The surface covered by this nanobody lay on a VapC family toxin from a type II toxin-antitoxin system of Phascolarctobacterium. It was formed mostly by helices, with a short loop alongside, and it mixed nonpolar leucines and methionines with two acidic residues and a histidine.

Target sequence: MDNKEKQLRSVFLDTNIWIELLALRTPREEHEKKQSAQASALLKSLLSDKRRICSCYEQLIEIVNAIQKVKQKAFSKKQKEAGKKGIGSVKEYRRYPEFSATAAVCKMAIEDIKHMADVEQHADVPIEQILDNLHLIDINDYIYYNYCKKNNLEMYTFDKELKELDKFTVVTLLS

Starting nanobody: QVQLVESGGGLVQPGRSLRLSCAASGYEGIILYMAWYRQAPGKQRELVASILILGSTRYADSVKGRFTISRDNGKNTVYLQMNSLKPEDTAVYYCNVNYGDYWGQGTQVTVSS

Predicted structure:
């Protein structure tokens, strides 16, 4: 218990936590509502404790891709509700004028994340290590896990499987 | 459901001031990003100002030095203090939160002699 009085580690938020905090879609299912509430409660705690938040450029790229996908799905739903054909991909969505608003959201969200987090230019995880572990773990999760391990960061995630693989007390599971 | 209620618009003479408010209700999470947009007749909606939960702000060039955005995190409310109003500031002003599809219905600001 005396070790809990030591300085708290800097924090890394899994990409899904960022997407929930950005509130880019209205949650429909109970698990989505729970995750949204958990992300908000986490951020309140981190701000109260004045915890440093870290990210990396690989994560920013993933966030941009995730924003585009969320917005493409929302646009596709609106098209179907208006009696039009749905939009099946981000590539197809780019052809619509509405994509300009999504691009603007991406720019603003990334600028704002950079104001809230210290962003490393490269996570610096060797490609051979990534390739050797494809059967166990998602590429992005592997990169972030090893970045956090190398830099002594506490990684928050919803991913139970990632927590099960954690041998170095890197991961804190939101549940 | 999330509800955004704008207030504080009106008709004022050039050079005068207005203060807009937008209260977010029905939202149980943290509101990371709060913003004011405006749309003038015949123009596209544009960002006027935004503010993050920790106080970082962004302003359109056309309003820098005249407008000030602020927020009260305890009330989930964002404010826009608009000083030295000009006729080109005439628009419907919209509240927006968390980069999502949450928009208020807008409040009219008209700056005219």
């Amino acid at each position: 218990m005396d070790n809990k009085e030591k300085q708290l580690r800097s924090v890394f938020l899994d990409t899904n936590i960022w997407i929930e905090l950005l509130a880019l879609r209205t949650p429909r299912e109970e698990h989505e509502k729970k995750q949204s509430a958990q992300a908000s409660a986490l951020l309140k705690s981190l701000l109260s404790d004045k915890r440093r938040i870290c990210s990396c450029y690989e994560q920013l790229i993933e966030i941009v891709n995730a924003i585009q996908k969320v917005k493409q799905k929302a646009f596709s739903k609106k098209q179907k509700e208006a009696g039009k054909k749905g939009i099946g991909s981000v590539k197809e969505y780019r052809r619509y004028p509405e994509f300009s608003a999504t691009a603007a959201v991406c720019k603003m969200a990334i600028e704002d994340i950079k104001h809230m987090a210290d962003v490393e230019q490269h996570a610096d995880v060797p490609i051979e290590q990534i390739l050797d572990n494809l059967h166990l773990i998602d590429i992005n999760d592997y990169i972030y896990y090893n970045y956090c391990k190398k830099n002594n960061l506490e990684m928050y995630t919803f991913d139970k499987e990632l927590k099960e693989l954690d041998k170095f007390t890197v991961v804190t599971l939101l549940s | 459901q999330v509800q955004l209620v704008e207030s504080g618009g009106g008709l004022v003479q050039p050079g005068r001031s207005l203060r807009l408010s937008c209260a977010a209700s029905g939202y149980e999470g943290i509101i990371l990003y709060m913003a004011w947009y405006r749309q003038a007749p015949g123009k596209q909606r544009e960002l006027v100002a935004s503010i993050l939960i920790l106080g970082s702000t962004r302003y359109a060039d056309s309003v820098k030095g005249r407008f000030t955005i602020s927020r009260d995190n305890g009330k989930n409310t964002v404010y826009l203090q608009m000083n030295s109003l000009k006729p080109e500031d005439t628009a419907v002003y919209y509240c927006n939160v968390n980069y999502g599809d949450y928009w208020g219905q807008g409040t009219q600001v008209t700056v005219s002699s």

Residues are numbered sequentially along each chain, not by an antibody convention. All structures and outcomes described here were computed, and real binding may differ.

At the start, the binder's CDR1 loop rested on target Ser40, Leu43, Lys44 and Met116. CDR2 covered target Leu47 and the helix from Met108 to His115, while CDR3 reached that helix as well as target Leu22, Ala23, Thr26 and Lys71. Each step made one replacement in the template, meaning the best design up to that point.

## Step 1: N98H

The predicted verdict on N98H was that binding held steady. In CDR3, Asn98 had rested against target Ala23, and histidine did the same. This small nonpolar contact seemed to accept an amide or an imidazole equally well. The template kept its asparagine.

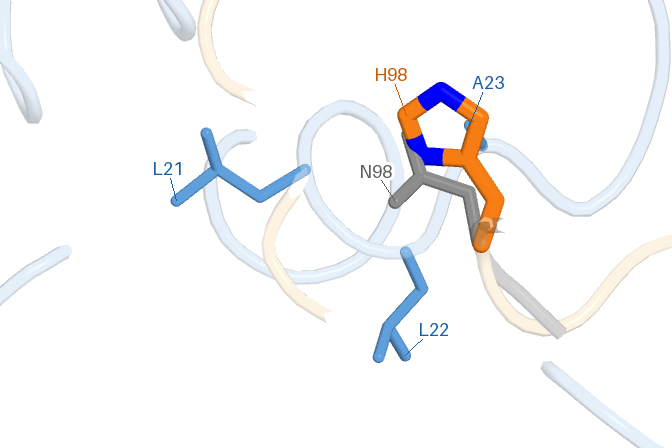
N98H beside target Leu21, Leu22 and Ala23, with the old side chain in gray, the new one in orange and target residues in blue. These views use one predicted model apiece and draw its polar contacts as dashes; the discussion ignores those that don't recur across predictions.

## Step 2: L32A

The L32A variant was judged, by prediction, a severely impaired binder. Leu32 in CDR1 had lain against target Met116, and with alanine the nanobody could no longer be placed reliably on the toxin. A lone methyl group was probably too short to fill the nonpolar space that leucine had occupied. Leu32 stayed.

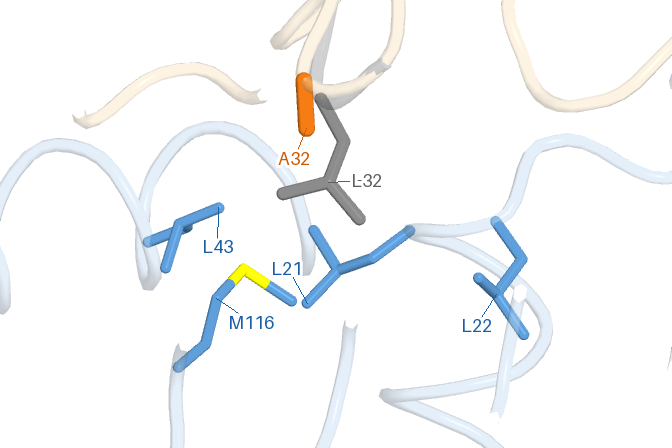
L32A laid onto the template's pose, with target Leu21, Leu22, Leu43 and Met116.

## Step 3: G29L

Carrying G29L, the modelled complex appeared more stable than that of the template. Gly29 in CDR1 had only grazed target Ser40, whereas leucine settled against target Ser36. Elsewhere, binder Leu52 reached target His115, and binder Tyr99 and Gly100 formed backbone hydrogen bonds with target Leu22 and Ala23, respectively. Giving this position a side chain to lay on the helix may have helped seat the other loops. The variant became the template.

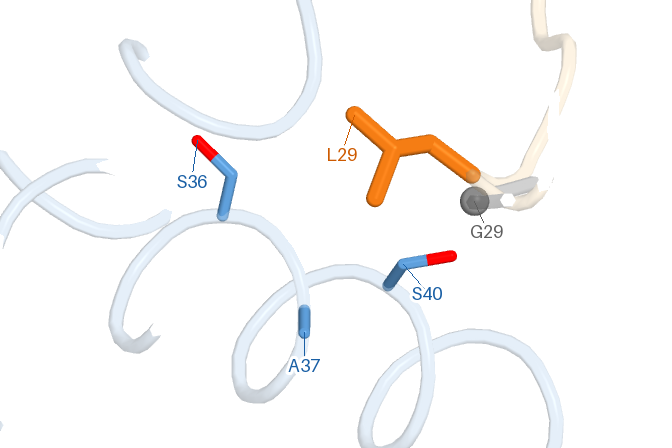
G29L with target Ser36, Ala37 and Ser40.

## Step 4: Y99S

The Y99S variant was expected to lose much of its affinity. Tyr99 in CDR3 had pressed against target Leu22, Val105, Met108, Ala109 and Asp112. It had also made a hydrogen bond to Asp112 and backbone-mediated ones to Leu22 and Lys71. Serine left no dependable binding arrangement, presumably because it kept a hydroxyl but lacked the ring that filled the site and positioned that group. The replacement was dropped.

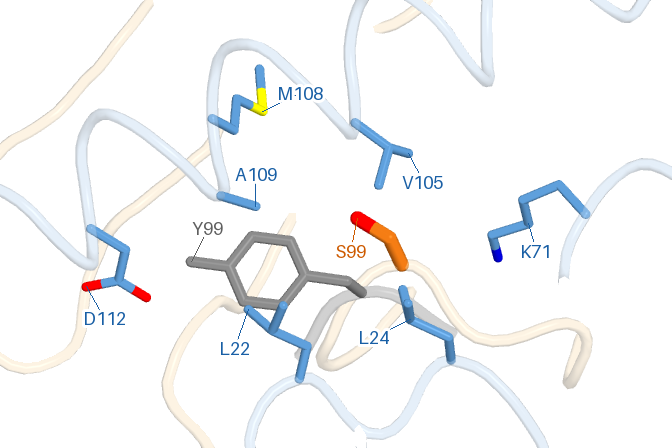
Y99S among target Leu22, Leu24, Lys71, Val105, Met108, Ala109 and Asp112.

## Step 5: I53P

In the model, I53P appeared to leave the nanobody far worse at binding. Ile53 in CDR2 had made a hydrophobic contact with target Leu47, and the position of the proline variant on the toxin was uncertain. The loss of isoleucine's shape was a plausible cause, perhaps compounded by proline's constraint on the backbone. The template was unchanged.

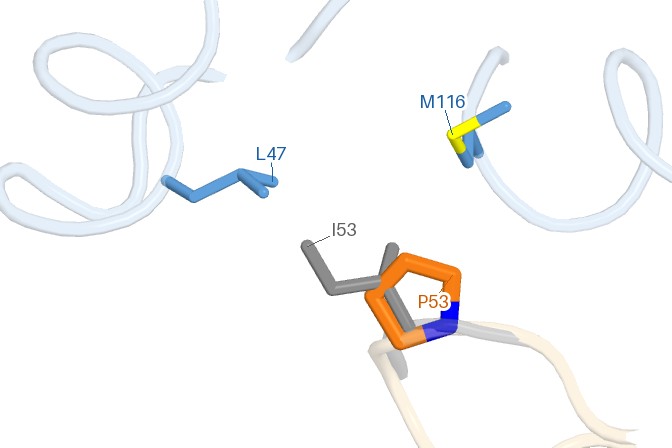
I53P laid onto the template's pose, with target Leu47 and Met116.

## Step 6: L54N

For L54N, the computed verdict was improved binding. Leu54 in CDR2 had leaned on target Leu47; asparagine instead formed a hydrogen bond to the backbone of target His115 and lay against Met116. Binder Leu29 gained target Ala37, and binder Leu52 traded His115 for Met116. Binder Leu32 lost a contact with target Leu21, and binder Gly100 its bond to Ala23. An amide paired with an available backbone group apparently outweighed these losses, and Asn54 was carried forward.

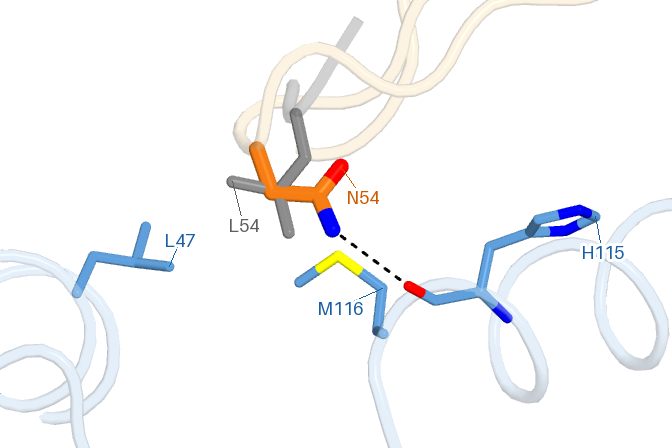
L54N with target Leu47, His115 and Met116.

## Step 7: Y102L

The Y102L variant was predicted to be an equivalent binder. Tyr102 in CDR3 had made hydrogen bonds with target Thr26, including its backbone, while leucine found no lasting partner. Those bonds seemed to add little, as can happen where water competes for the same polar groups. The template retained Tyr102.

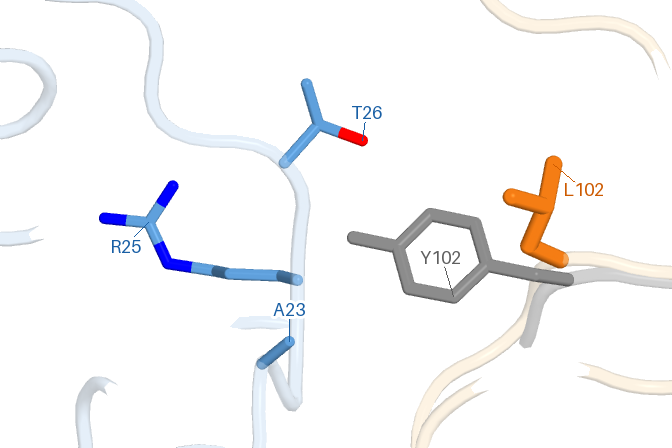
Y102L near target Ala23, Arg25 and Thr26.

## Step 8: L29F

With L29F, the predicted complex looked less stable. Binder Leu29 had lain along target Ser36, Ala37 and Ser40. Phenylalanine kept Ser36 but exchanged the others for Pro27, and binder Tyr102 lost its bond to the backbone of target Thr26. The larger, flat ring may have fitted this helical face less well than leucine, which stayed.

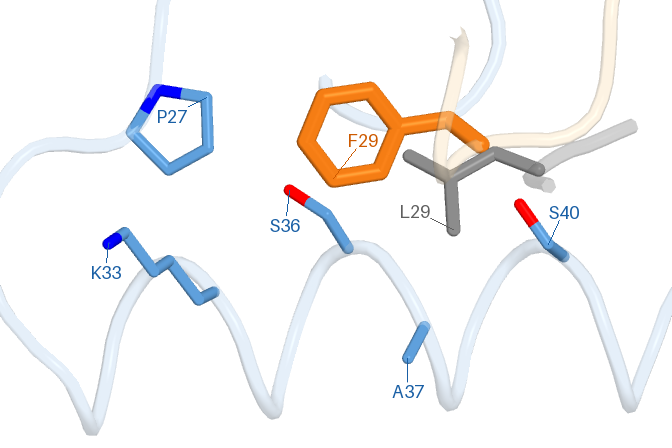
L29F with target Pro27, Lys33, Ser36, Ala37 and Ser40.

## Step 9: Y99S

Made this time in the template containing Asn54, Y99S was again expected to cost a great deal of affinity. Binder Tyr99 had still bridged target Leu22 and the helix bearing Met108, Ala109 and Asp112, and serine gave no trustworthy complex. The new hydrogen bond from CDR2 evidently could not compensate for the ring, so tyrosine was kept.

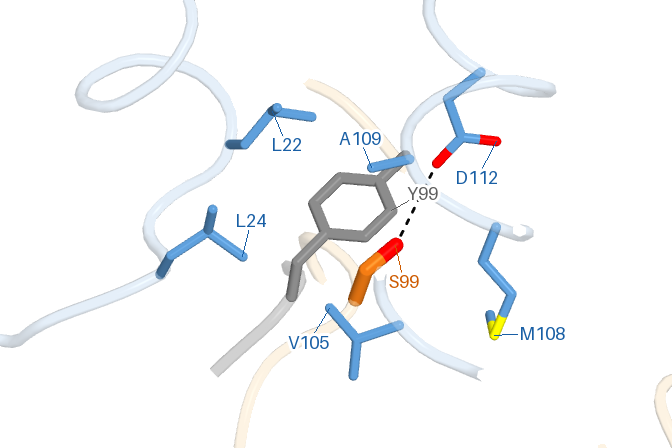
Y99S among target Leu22, Leu24, Val105, Met108, Ala109 and Asp112.

## Step 10: R58N

As modelled, R58N left the nanobody far worse at binding. Arg58 in CDR2 had formed salt bridges with target Glu111 and Asp112, whereas the short, neutral asparagine held no consistent contact. Backbone-mediated bonds from binder Tyr99 to target Lys71 and from binder Tyr102 to target Thr26 also disappeared. The acidic pair probably called for both positive charge and reach. Arg58 remained.

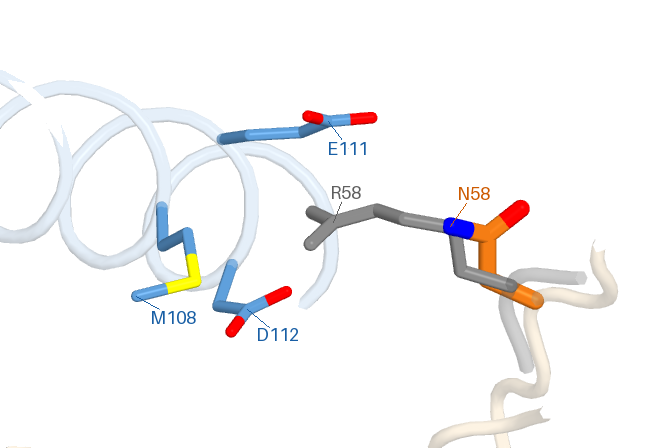
R58N with target Met108, Glu111 and Asp112.

## Step 11: I53L

The verdict on I53L was a large fall in predicted binding. In this template, binder Ile53 had touched both target Leu47 and Met116, and leucine kept only Leu47. Because the two side chains are isomers, the result suggested that the position of the branch mattered, although the lost contact hardly explained so large an effect. Isoleucine was retained.

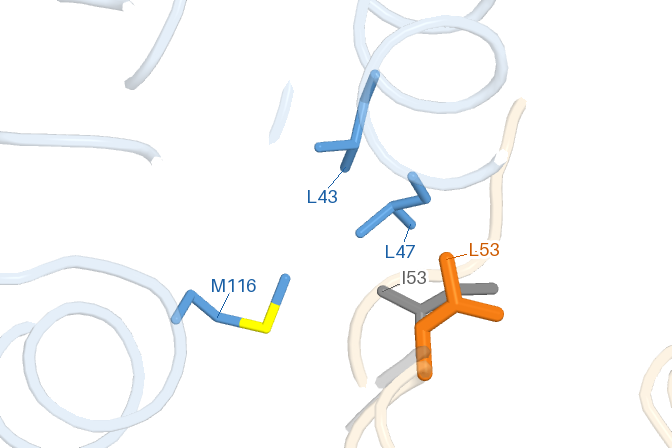
I53L with target Leu43, Leu47 and Met116.

## Step 12: S56N

The S56N variant came out of the computation as an equivalent binder. Both Ser56 in CDR2 and the asparagine that replaced it rested on target His115, and binder Tyr102 picked up a contact with target Ala23. Either small polar residue seemed adequate beside the histidine, and the template kept serine.

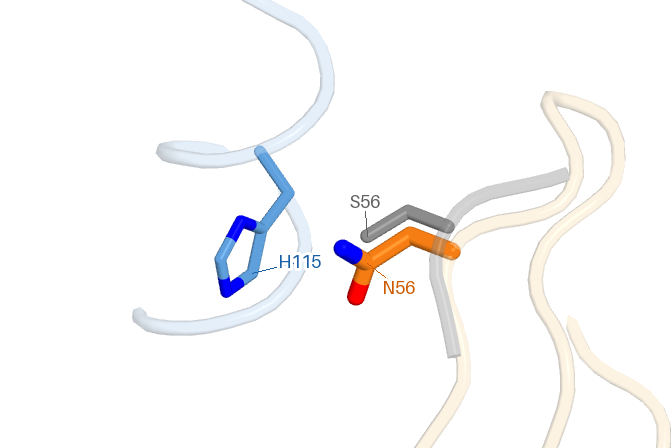
S56N beside target His115.

## Step 13: L32M

Carrying L32M, the computed complex appeared less stable. Binder Leu32 had sat against target Met116, but methionine only brushed Leu21 and Leu22. Binder Tyr99 lost its backbone-mediated bonds to target Leu22 and Lys71, as did binder Tyr102 to target Thr26. Nonpolar character alone seemed insufficient, and branched leucine probably filled the space better than a flexible chain. The replacement was set aside.

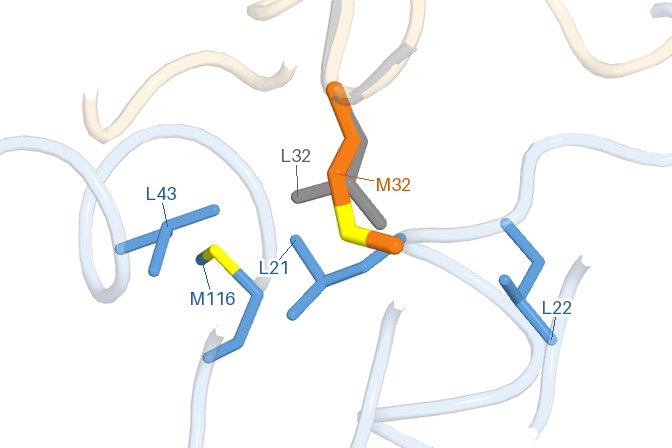
L32M with target Leu21, Leu22, Leu43 and Met116.

## Step 14: E28L

The E28L variant was predicted to lose affinity. Glu28 in CDR1 had made only glancing contact with target Lys44, and leucine made none that persisted. A longer-range attraction between opposite charges may have been lost, but the contacts did not settle the cause. Glu28 stayed.

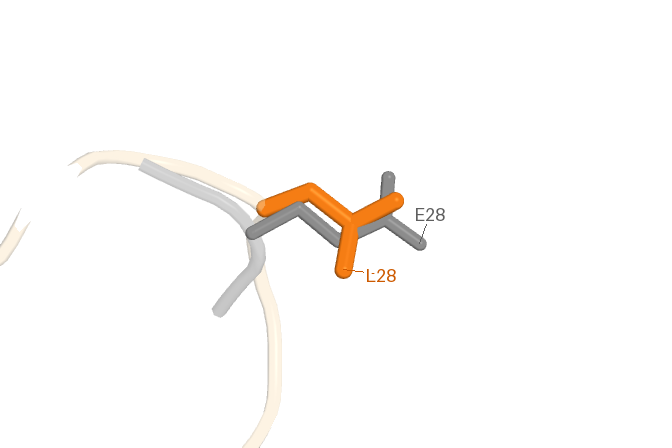
E28L, with no target residue close enough to be drawn.

## Step 15: Y99L

In the model, Y99L appeared to make the nanobody much worse at binding. Binder Tyr99 had combined broad packing on target Leu22, Met108 and Ala109 with a hydrogen bond to Asp112, and leucine yielded no reliable placement. Since serine had fared no better, the site seemed to need more than a hydroxyl or aliphatic bulk alone. The template was unchanged.

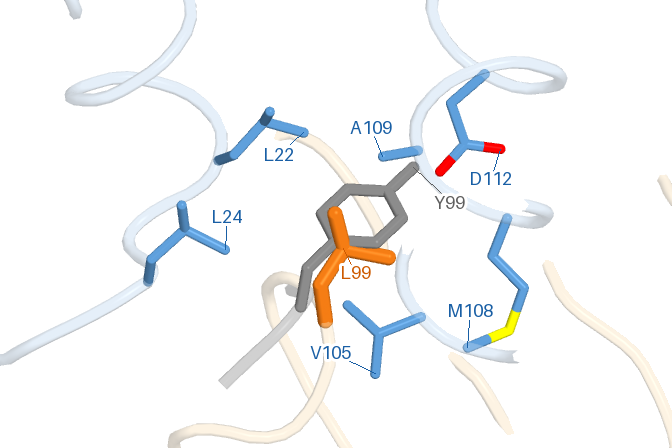
Y99L among target Leu22, Leu24, Val105, Met108, Ala109 and Asp112.

## Step 16: R58H

For R58H, the predicted verdict was weaker binding. The salt bridges from binder Arg58 to target Glu111 and Asp112 vanished, and histidine found no stable partner. Being shorter and mostly uncharged at neutral pH, it probably shared asparagine's shortcomings, though the penalty was smaller. Arginine was kept.

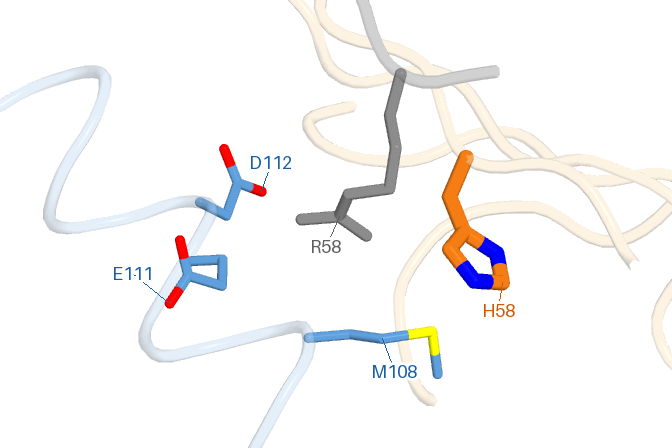
R58H with target Met108, Glu111 and Asp112.

## Step 17: L52D

The L52D variant was computed to be an impaired binder. Leu52 in CDR2 had covered target Asp112 and Met116. Aspartate formed a hydrogen bond to target His115 but brought its negative charge close to Asp112. Binder Leu32 regained target Leu21 and binder Gly100 its backbone bond to Ala23, while binder Leu29 lost Ala37. Repulsion and lost nonpolar packing likely outweighed the gains, and Leu52 remained.

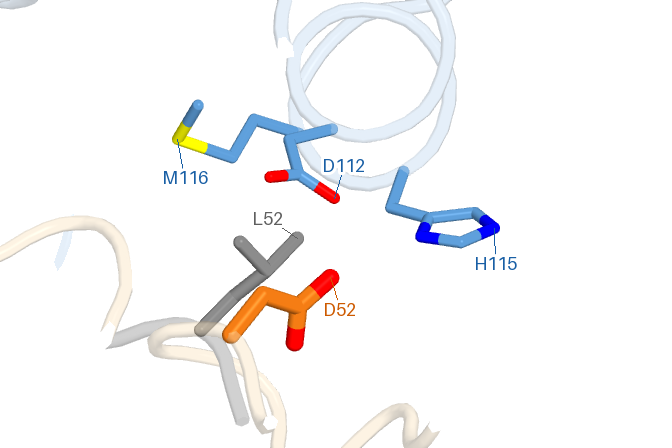
L52D with target Asp112, His115 and Met116.

## Step 18: Y33R

With Y33R, the modelled complex appeared more stable than that of the template. Tyr33 in CDR1 had rested on target Met108, whereas arginine formed a salt bridge with Asp112. Nearby, binder Leu29 moved from target Ser36, Ala37 and Ser40 to Ala23 and Pro27, and binder Ile30 gained target Leu21. Another positive charge plausibly suited the acidic helix, though the altered packing may also have contributed. The variant became the template.

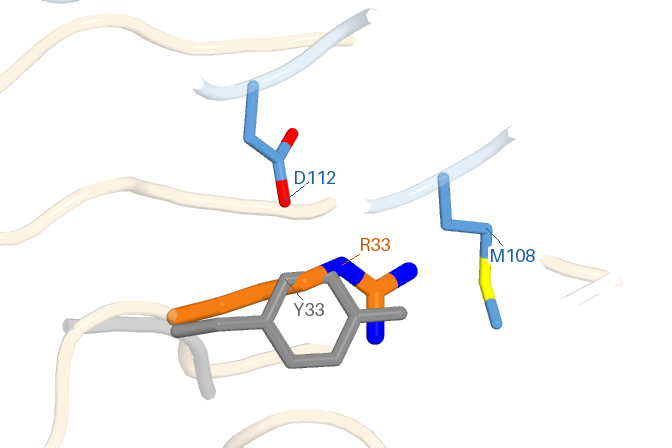
Y33R with target Met108 and Asp112.

## The resulting design

The best design overall combined G29L, L54N and Y33R. It was predicted to bind far better than the starting nanobody, and its interface was modelled with confidence.

Final nanobody: QVQLVESGGGLVQPGRSLRLSCAASGYELIILRMAWYRQAPGKQRELVASILINGSTRYADSVKGRFTISRDNGKNTVYLQMNSLKPEDTAVYYCNVNYGDYWGQGTQVTVSS

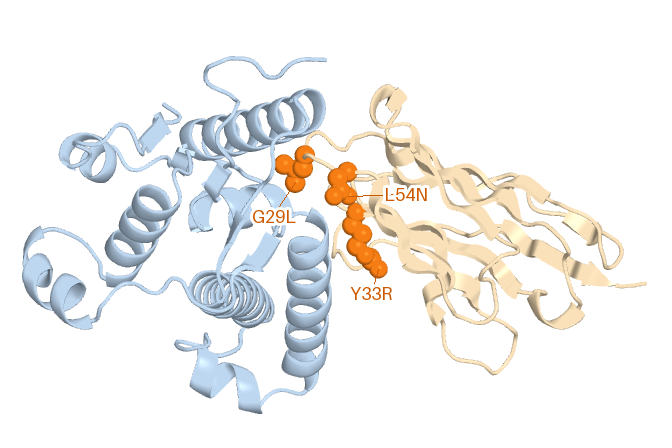
The whole final complex, with the target in pale blue, the binder in pale orange and the side chains changed by G29L, Y33R and L54N as orange spheres.

## What the target asked of a binder

The predictions favored a closely fitted nonpolar core. On the binder, this meant tyrosine at 99, lying between target Leu22 and Met108 and bonded to Asp112, leucine at 32 against target Met116, and isoleucine at 53 against target Leu47. At binder position 29, leucine was preferred to both glycine and phenylalanine.

Along the acidic helix, they favored long, positively charged side chains. In the final complex, binder Arg33 paired with target Asp112, while binder Arg58 paired with Glu111 and made a hydrogen bond to His115. Leucine at binder position 52 covered target Asp112 and Met116, and asparagine at 54 engaged the backbone of target His115. Binder positions 56, 98 and 102 each tolerated the one replacement tried.

The predictions argued against placing an acid near target Asp112, giving up the charge and reach of binder Arg58, or exchanging binder Glu28 for leucine. They also argued against shrinking or reshaping the side chains at binder positions 32, 53 and 99, where even other nonpolar residues lowered the expected affinity.